# Mutating a nanobody against an XRE family regulator

The target is a bacterial transcriptional regulator of the XRE family.

Target sequence: MKKTIPGWDDTRITSSSGNIFVDLGFDEAEAQIMAMRVELMVSIEKHIAAQGWTQAEAAKRLGITQPRVSKLKKGAWDEFSVDMLLTLAARAGLHPELRLAA

Starting nanobody, numbered sequentially along the chain: EVQLLESGGGEVQPGGSLRLSCAASGFTLSDYWMSWYRQAPGKQREWVSTIFHGGRTRYAESVKGRFTISRDNAKNTLYLQMSSLRAEDTAVYYCAKLVFDRDDGEFILDSWGQGTLVTVKP

The predicted pose of the binder on its target:
């Protein structure tokens, strides 16, 4: 249950850039990579949910342990590299593509 | 029920030190991003520091080198060691649990304590 504190009406952590990691003091280049990790994690978790997989089924399909699936669902971005997340996305049946915007 | 209880605030002289504690119950502290925020009267909430799942830490520039966030998983307690305190550090300090909103792809402030007052004398 959330406690009421004056001035704490807005509980979302956003910035004008739309990148939470900039708000947490990461430089822009590092923040871009961190945002990509979060985006990949969101996509994988949404796919797991859409498939109706249990945590055990997801672990088997992704080739990782159930505790690792739990960390993925909790947004533990600092425990997953971009390379690992791309691998997990591919194993889940997603078709990851890398693009660079100018 | 999730509860966060801050303690350790008080009155100190400039250059002094304090250690804040935040006892967590109803959840495992190391499963979430845990943060300290502060709010001075009439000012907006200010982010101070975060400790992530894996133990990495980040600090607001205004406190970097002076404050240290840490946790004791056995006691399910978050800490903020403050040193070289200045008048501008005067505020109510809150610990907060951040959660990942999978539907929106954002982190939100899920829970926070009642706060502990730190006063640094001018």
């Amino acid at each position: 249950m959330k406690k009421t504190i004056p001035g704490w009406d807005d509980t979302r952590i956003t910035s004008s850039s739309g990148n939470i990691f900039v708000d947490l003091g990461f430089d822009e280049a590092e923040a871009q990579i961190m945002a990509m990790r979060v985006e990949l994690m969101v996509s994988i978790e949404k796919h797991i949910a859409a498939q109706g997989w249990t945590q055990a089924e997801a672990a088997k399909r992704l080739g990782i342990t159930q505790p690792r699936v739990s960390k993925l669902k909790k947004g533990a971005w600092d425990e997953f590299s971009v390379d690992m997340l791309l691998t997990l996305a591919a194993r889940a049946g997603l078709h990851p593509e890398l693009r660079l915007a100018a | 029920e999730v509860q966060l209880l801050e303690s350790g605030g008080g009155e100190v002289q400039p250059g002094g030190s304090l250690r804040l504690s935040c006892a967590a119950s109803g959840f495992t502290l190391s499963d979430y991003w845990m943060s300290w925020y502060r709010q001075a009267p009439g000012k907006q909430r200010e982010w101070v520091s975060t400790i992530f799942h894996g133990g990495r830490t980040r600090y607001a520039e205004s406190v970097k080198g002076r404050f240290t966030i840490s946790r004791d998983n056995a006691k399910n307690t978050l800490y903020l060691q403050m040193s070289s305190l200045r008048a501008e550090d005067t505020a109510v300090y809150y610990c907060a649990k951040l959660v990942f909103d999978r539907d929106d792809g954002e982190f939100i402030l899920d829970s926070w304590g009642q706060g502990t007052l730190v006063t640094v004398k001018p």

Every structure and binding outcome here is computed, not measured.

## CDR2 near target F26 and A76

Engineered into the starting nanobody, the H53W and R58F mutations are predicted to loosen binding. In the binder's CDR2, H53 originally rests against target A76, and R58 against target F26. The double mutant cannot be placed reliably on the target, so its new contacts are unknown and neither mutation can be blamed alone.

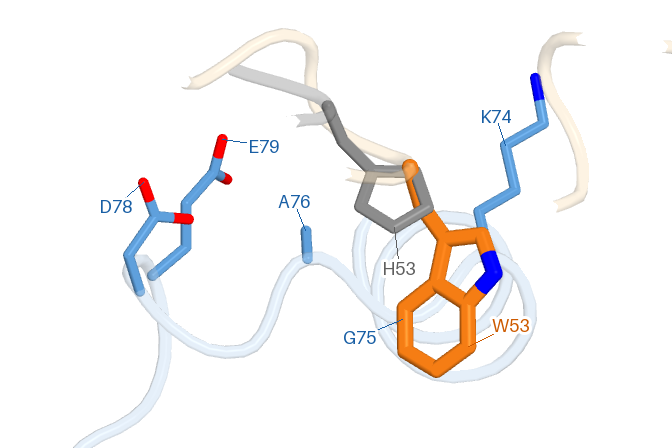
Binder H53W near target K74, A76 and E79, with the old side chain gray, the new one orange and target residues blue. Here and below, any dashes link polar atoms that lie close in one sampled model; some don't hold up in repeat predictions, and the text doesn't count them.

The binder bearing only R58M is expected to engage the target less tightly than the starting design, still the best so far. Methionine could in principle replace arginine's packing against target F26, but no trustworthy arrangement of the complex emerges to explain the loss.

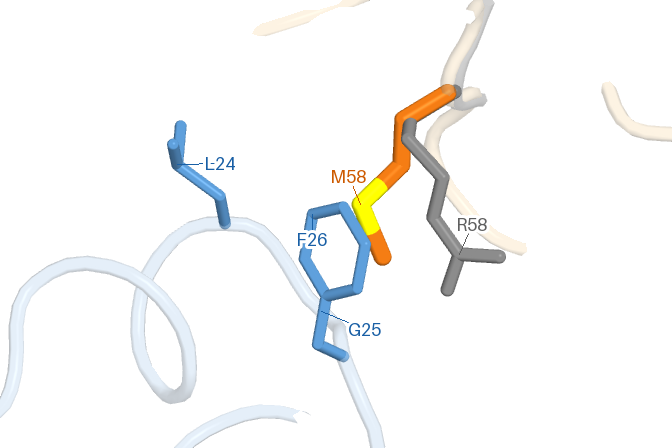
Binder R58M beside target L24, G25 and F26.

There is reason to expect that H53R makes binding weaker. It trades the compact ring on target A76 for a long, positively charged chain, and the modelled complex is too uncertain to show where that chain goes.

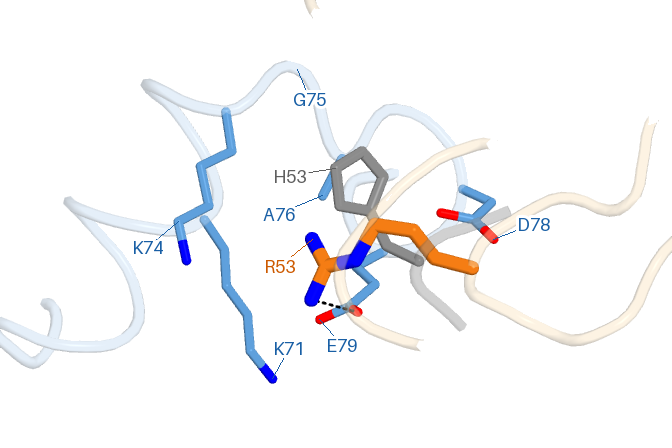
Binder H53R with target K74, A76, D78 and E79.

For the H53K mutant, predicted affinity falls relative to the starting design. Again, no dependable placement replaces histidine's contact with target A76. Although target D78 and E79 lie nearby, neither lysine nor arginine seems able to profit from them.

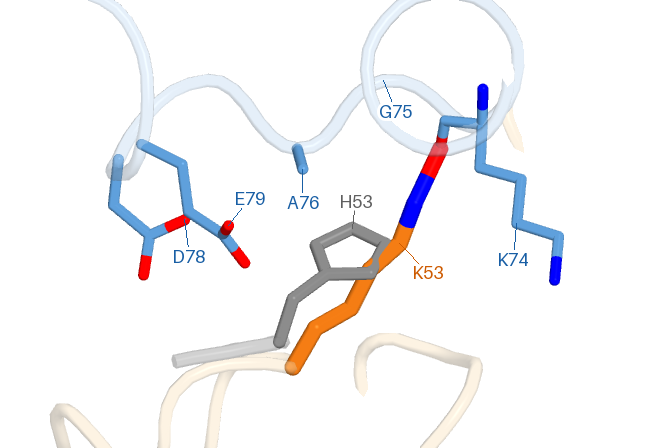
Binder H53K with target K74, A76, D78 and E79.

The R56L mutant's computed affinity is roughly maintained. Binder R56 lies against target F26 and forms a salt bridge with target E30. Leucine keeps the former contact, loses the latter and reaches target W77, so hydrophobic packing may offset the lost charge pair. The mutation is not carried forward.

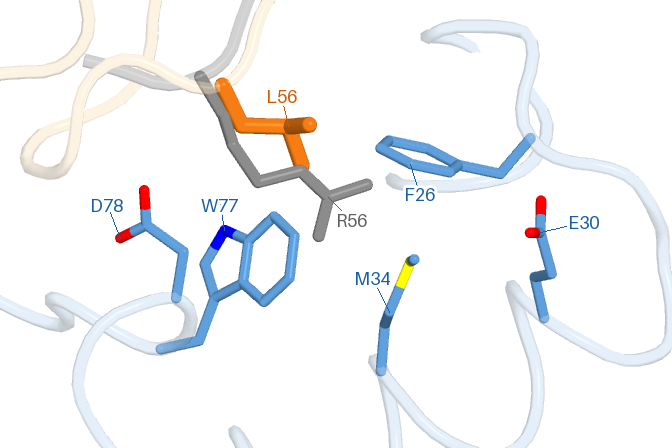
Binder R56L among target F26, E30 and W77.

Introduced into the starting design, R58G tightens predicted binding. Glycine only grazes target L24 and F26, giving up arginine's packing, but the backbones of binder G55 and R56 now hydrogen-bond to target D78, and R56 also packs against it. Removing the side chain plausibly lets CDR2 settle in a way that arginine, methionine and phenylalanine do not. This becomes the best design so far.

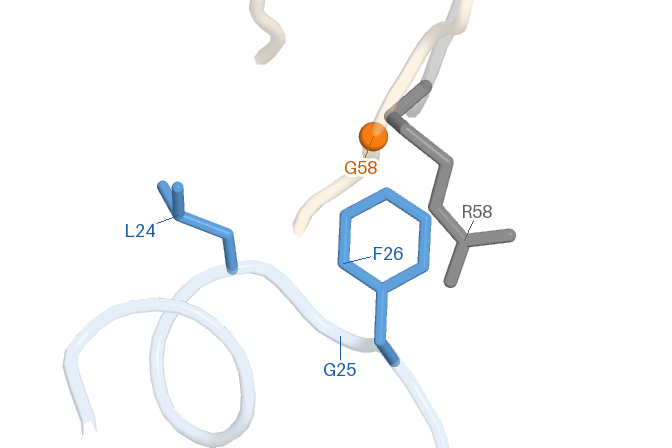
Binder R58G beside target L24, G25 and F26.

## CDR3 and the CDR2 turn

With F100M added, the binder is predicted to engage the target more tightly than the best design so far. In CDR3, phenylalanine touches target V38, V42, K74 and G75, and methionine keeps all but V38. Binder E106 also stops packing against target R12. These losses do not explain a gain, though a flexible hydrophobic chain may fit more comfortably than a rigid ring. F100M is kept.

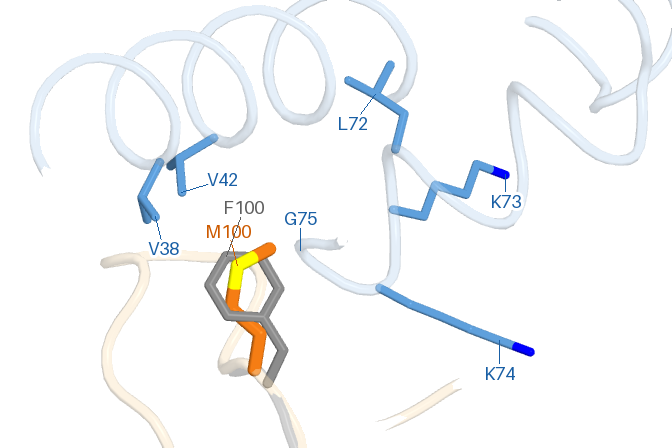
Binder F100M among target V38, V42, K74 and G75.

There is reason to expect that D110R makes binding much weaker. This CDR3 aspartate only brushes target K2, whereas arginine lies against target D10 and forms a salt bridge with it. Despite this and other new contacts, binder Q39 loses its hydrogen bonds to target W8 and the P6 backbone, and binder W33 leaves target L24. Disturbing the framework's hold may cost more than the charge pair returns.

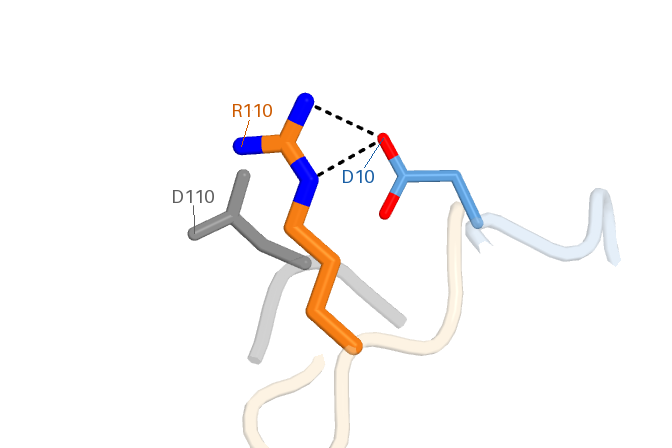
Binder D110R next to target D10.

For the G54N mutant, modelled affinity falls sharply relative to the best design so far. In the CDR2 turn, asparagine retains glycine's backbone hydrogen bond to target D78 and adds packing there, while binder H53 shifts from target E79 to D78. However, binder G55 loses its bond to that aspartate, and binder F52 comes off target F21. The turn may need the backbone freedom of glycine.

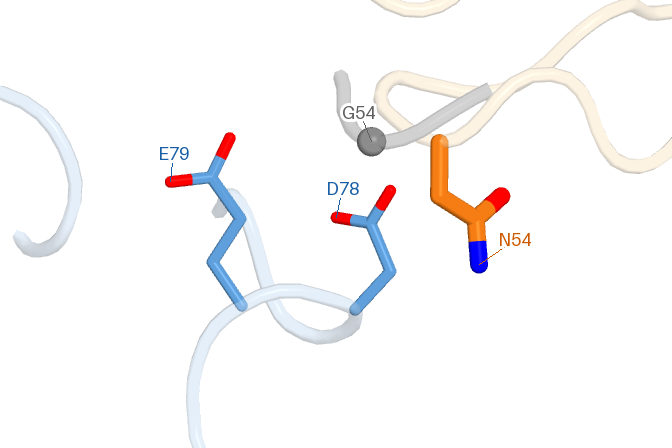
Binder G54N beside target D78 and E79.

The E106K mutant's predicted affinity increases. In CDR3, glutamate's salt bridge with target R12 gives way to lysine packing against the same arginine, hardly an obvious gain given their like charges. The benefit may lie elsewhere: new hydrogen bonds join binder W33, K64 and the Y59 backbone to the target backbone at G75, G25 and L24, respectively, although binder W33 and I108 lose some packing. E106K joins R58G and F100M.

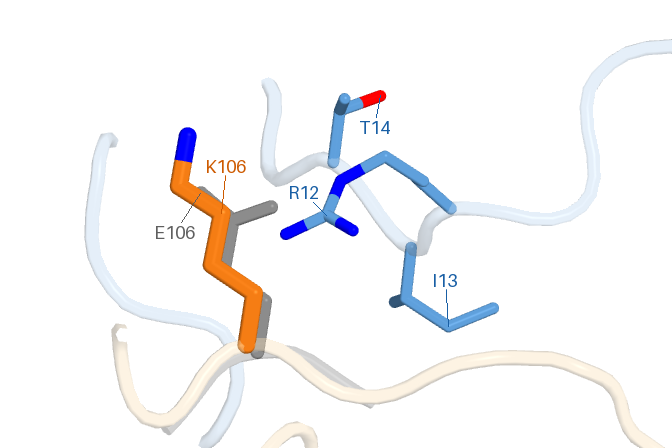
Binder E106K near target R12, I13 and T14.

Engineered into this updated design, G54N greatly loosens predicted binding. Asparagine packs against and hydrogen-bonds to target D78, where glycine uses only its backbone. As before, binder G55 loses its bond to that residue and binder H53 leaves target E79, which strengthens the inference that a side chain here distorts the turn.

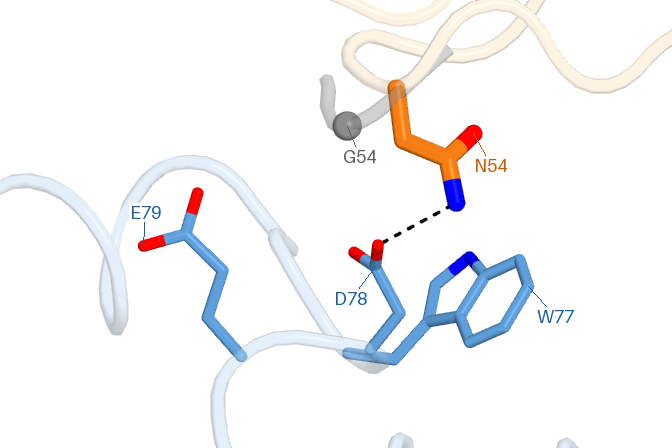
Binder G54N with target W77, D78 and E79.

The binder bearing H53F is expected to hold the target far less tightly than the best design so far. Histidine touches target A76 and E79, and phenylalanine extends this to K74 and G75. Yet the hydrogen bonds from binder W33 to target G75 and from binder G55 to target D78 disappear, as does binder F52's contact with target F21. Taken with the other replacements, this suggests that histidine's compact, polar ring suits the site.

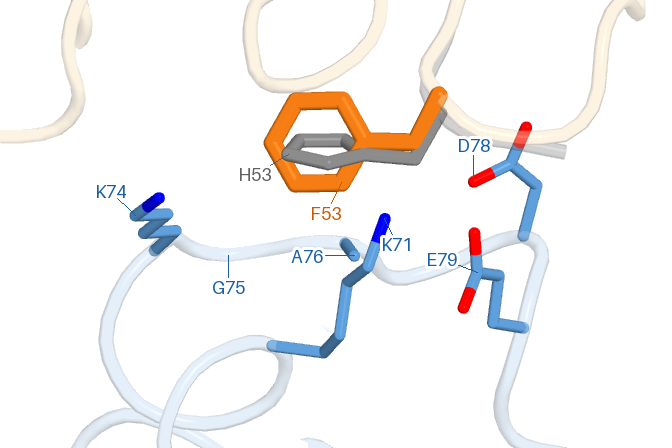
Binder H53F against target K74, G75, A76 and E79.

## Around target F26, E45 and K74

There is reason to expect that R56T and R102V together make binding stronger. In CDR2, threonine gives up the salt bridge to target E30 but keeps the contacts with target W77 and D78, adding packing against F26 and a side-chain hydrogen bond to D78. In CDR3, valine still touches target E45, losing arginine's salt bridge there but also removing a positive charge near target K73. Either a closer fit or less repulsion could be responsible, since neither mutation is tested alone. Both are carried forward.

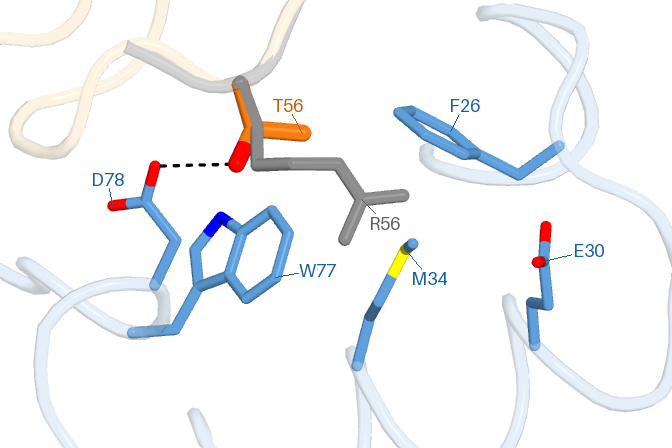
Binder R56T among target F26, E30, W77 and D78.

For the mutant combining L98Y and D103S in CDR3, computed affinity falls relative to the best design so far. Tyrosine touches target I13 as leucine does, and serine preserves aspartate's backbone hydrogen bond to target K46. Elsewhere, binder W33 and W47 lose target I20, and W47 also loses target I13. That thinner hydrophobic packing may matter, but it cannot be assigned to either mutation.

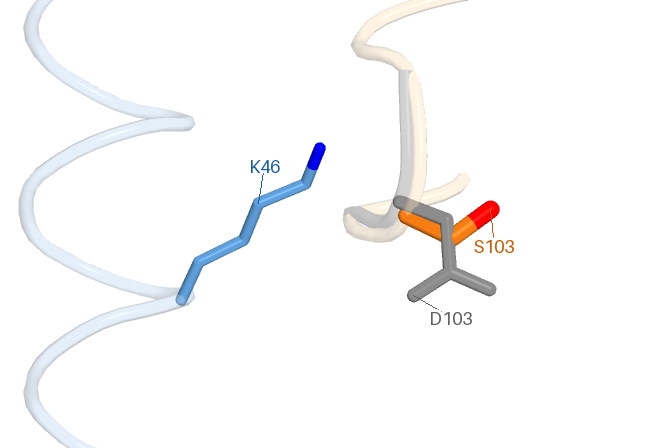
Binder D103S next to target K46.

The Y59M mutant's predicted affinity decreases. The backbone of this CDR2 tyrosine hydrogen-bonds to the backbone of target L24 and G25, which methionine scarcely reaches. Binder W33 and W47 also lose the same packing as in the previous mutant. The ring may help position its own main chain, so even a backbone contact can depend on the side chain.

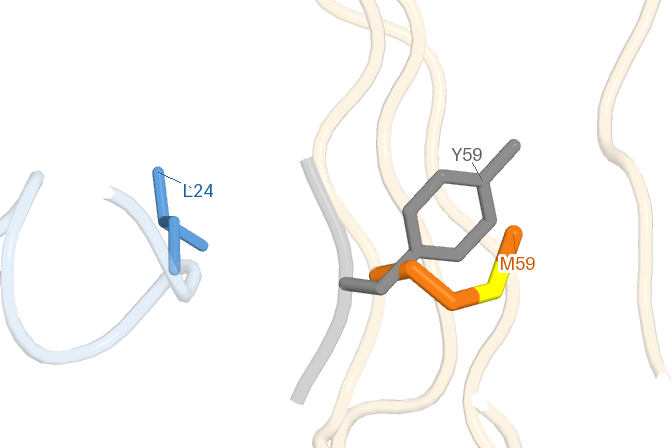
Binder Y59M beside target L24.

Placed in the best design so far, T56F is predicted to loosen binding greatly. Phenylalanine keeps threonine's packing and backbone bond and also reaches target M34, but has no hydroxyl to offer target D78. Binder W33 and W47 again lose packing. Because leucine also lacks a hydroxyl and is tolerated in the starting design, the ring's rigid bulk may be part of the problem.

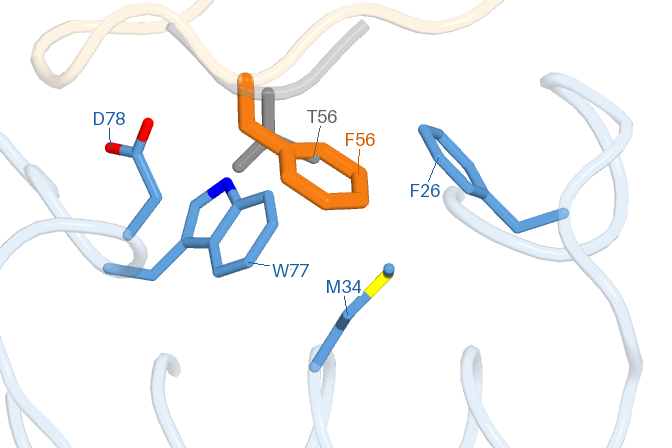
Binder T56F among target F26, M34, W77 and D78.

The binder bearing Y32D is expected to engage the target less tightly than the best design so far. The CDR1 tyrosine leans on target K74, while aspartate makes no lasting target contact, and binder W33 slips off target I20. The short acid probably cannot replace a ring lying along the lysine, despite its complementary charge.

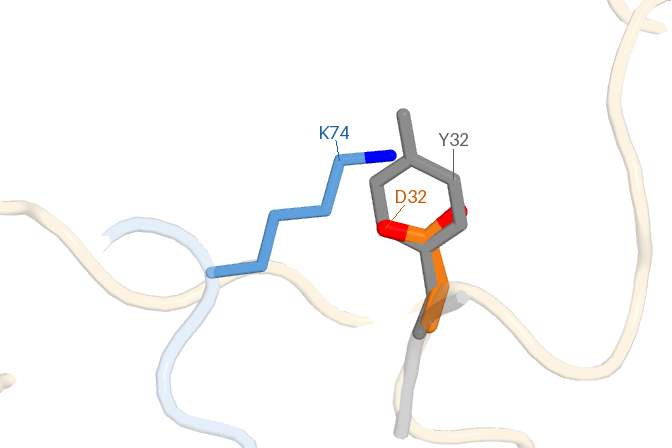
Binder Y32D near target K74.

## The whole interface

The best design overall carries R56T, R58G, F100M, R102V and E106K, and is predicted to bind far better than the start, with a confidently modelled interface.

Final sequence: EVQLLESGGGEVQPGGSLRLSCAASGFTLSDYWMSWYRQAPGKQREWVSTIFHGGTTGYAESVKGRFTISRDNAKNTLYLQMSSLRAEDTAVYYCAKLVMDVDDGKFILDSWGQGTLVTVKP

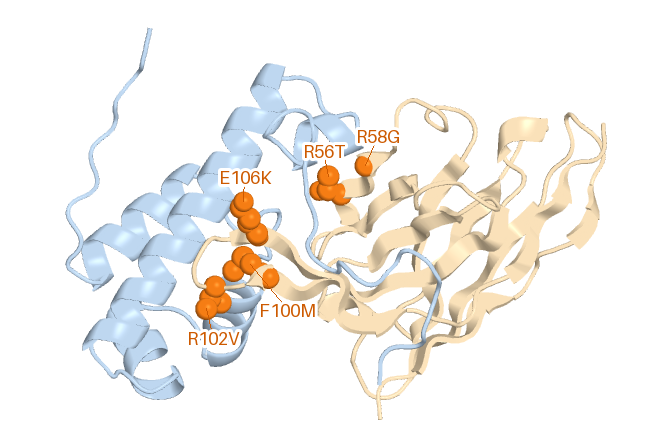
The final complex, with the target pale blue, the binder pale orange and side chains that differ from the start as orange spheres.

The predictions favor a binder that covers the target's hydrophobic residues while hydrogen-bonding to its backbone. Binder Y37, R45, Y94, L109 and W112 surround target W8, with binder Q39 adding a hydrogen bond. Binder F107 and L109 pair with the backbone of target I13 and T11, and binder W33, W47 and F52 cover target I20, F21, L24, F26 and W77. These binder positions are never mutated, so their importance is inferred from contacts.

In the binder's CDR2, the predictions favor histidine at 53, glycine at 54 and 58, and tyrosine at 59, with the turn bonded to target D78. They also prefer tyrosine to aspartate at binder position 32, flexible methionine to phenylalanine at 100, and lysine to glutamate at 106. Small, polar T56 and uncharged V102 are supported as a pair.

They disfavor larger aromatic or long basic side chains at binder position 53, asparagine at 54, phenylalanine at 56, methionine at 58 or 59, arginine at 110, and L98Y combined with D103S. In these models, an added salt bridge or broader packing tends not to pay when it displaces existing hydrogen bonds around target W8 or D78.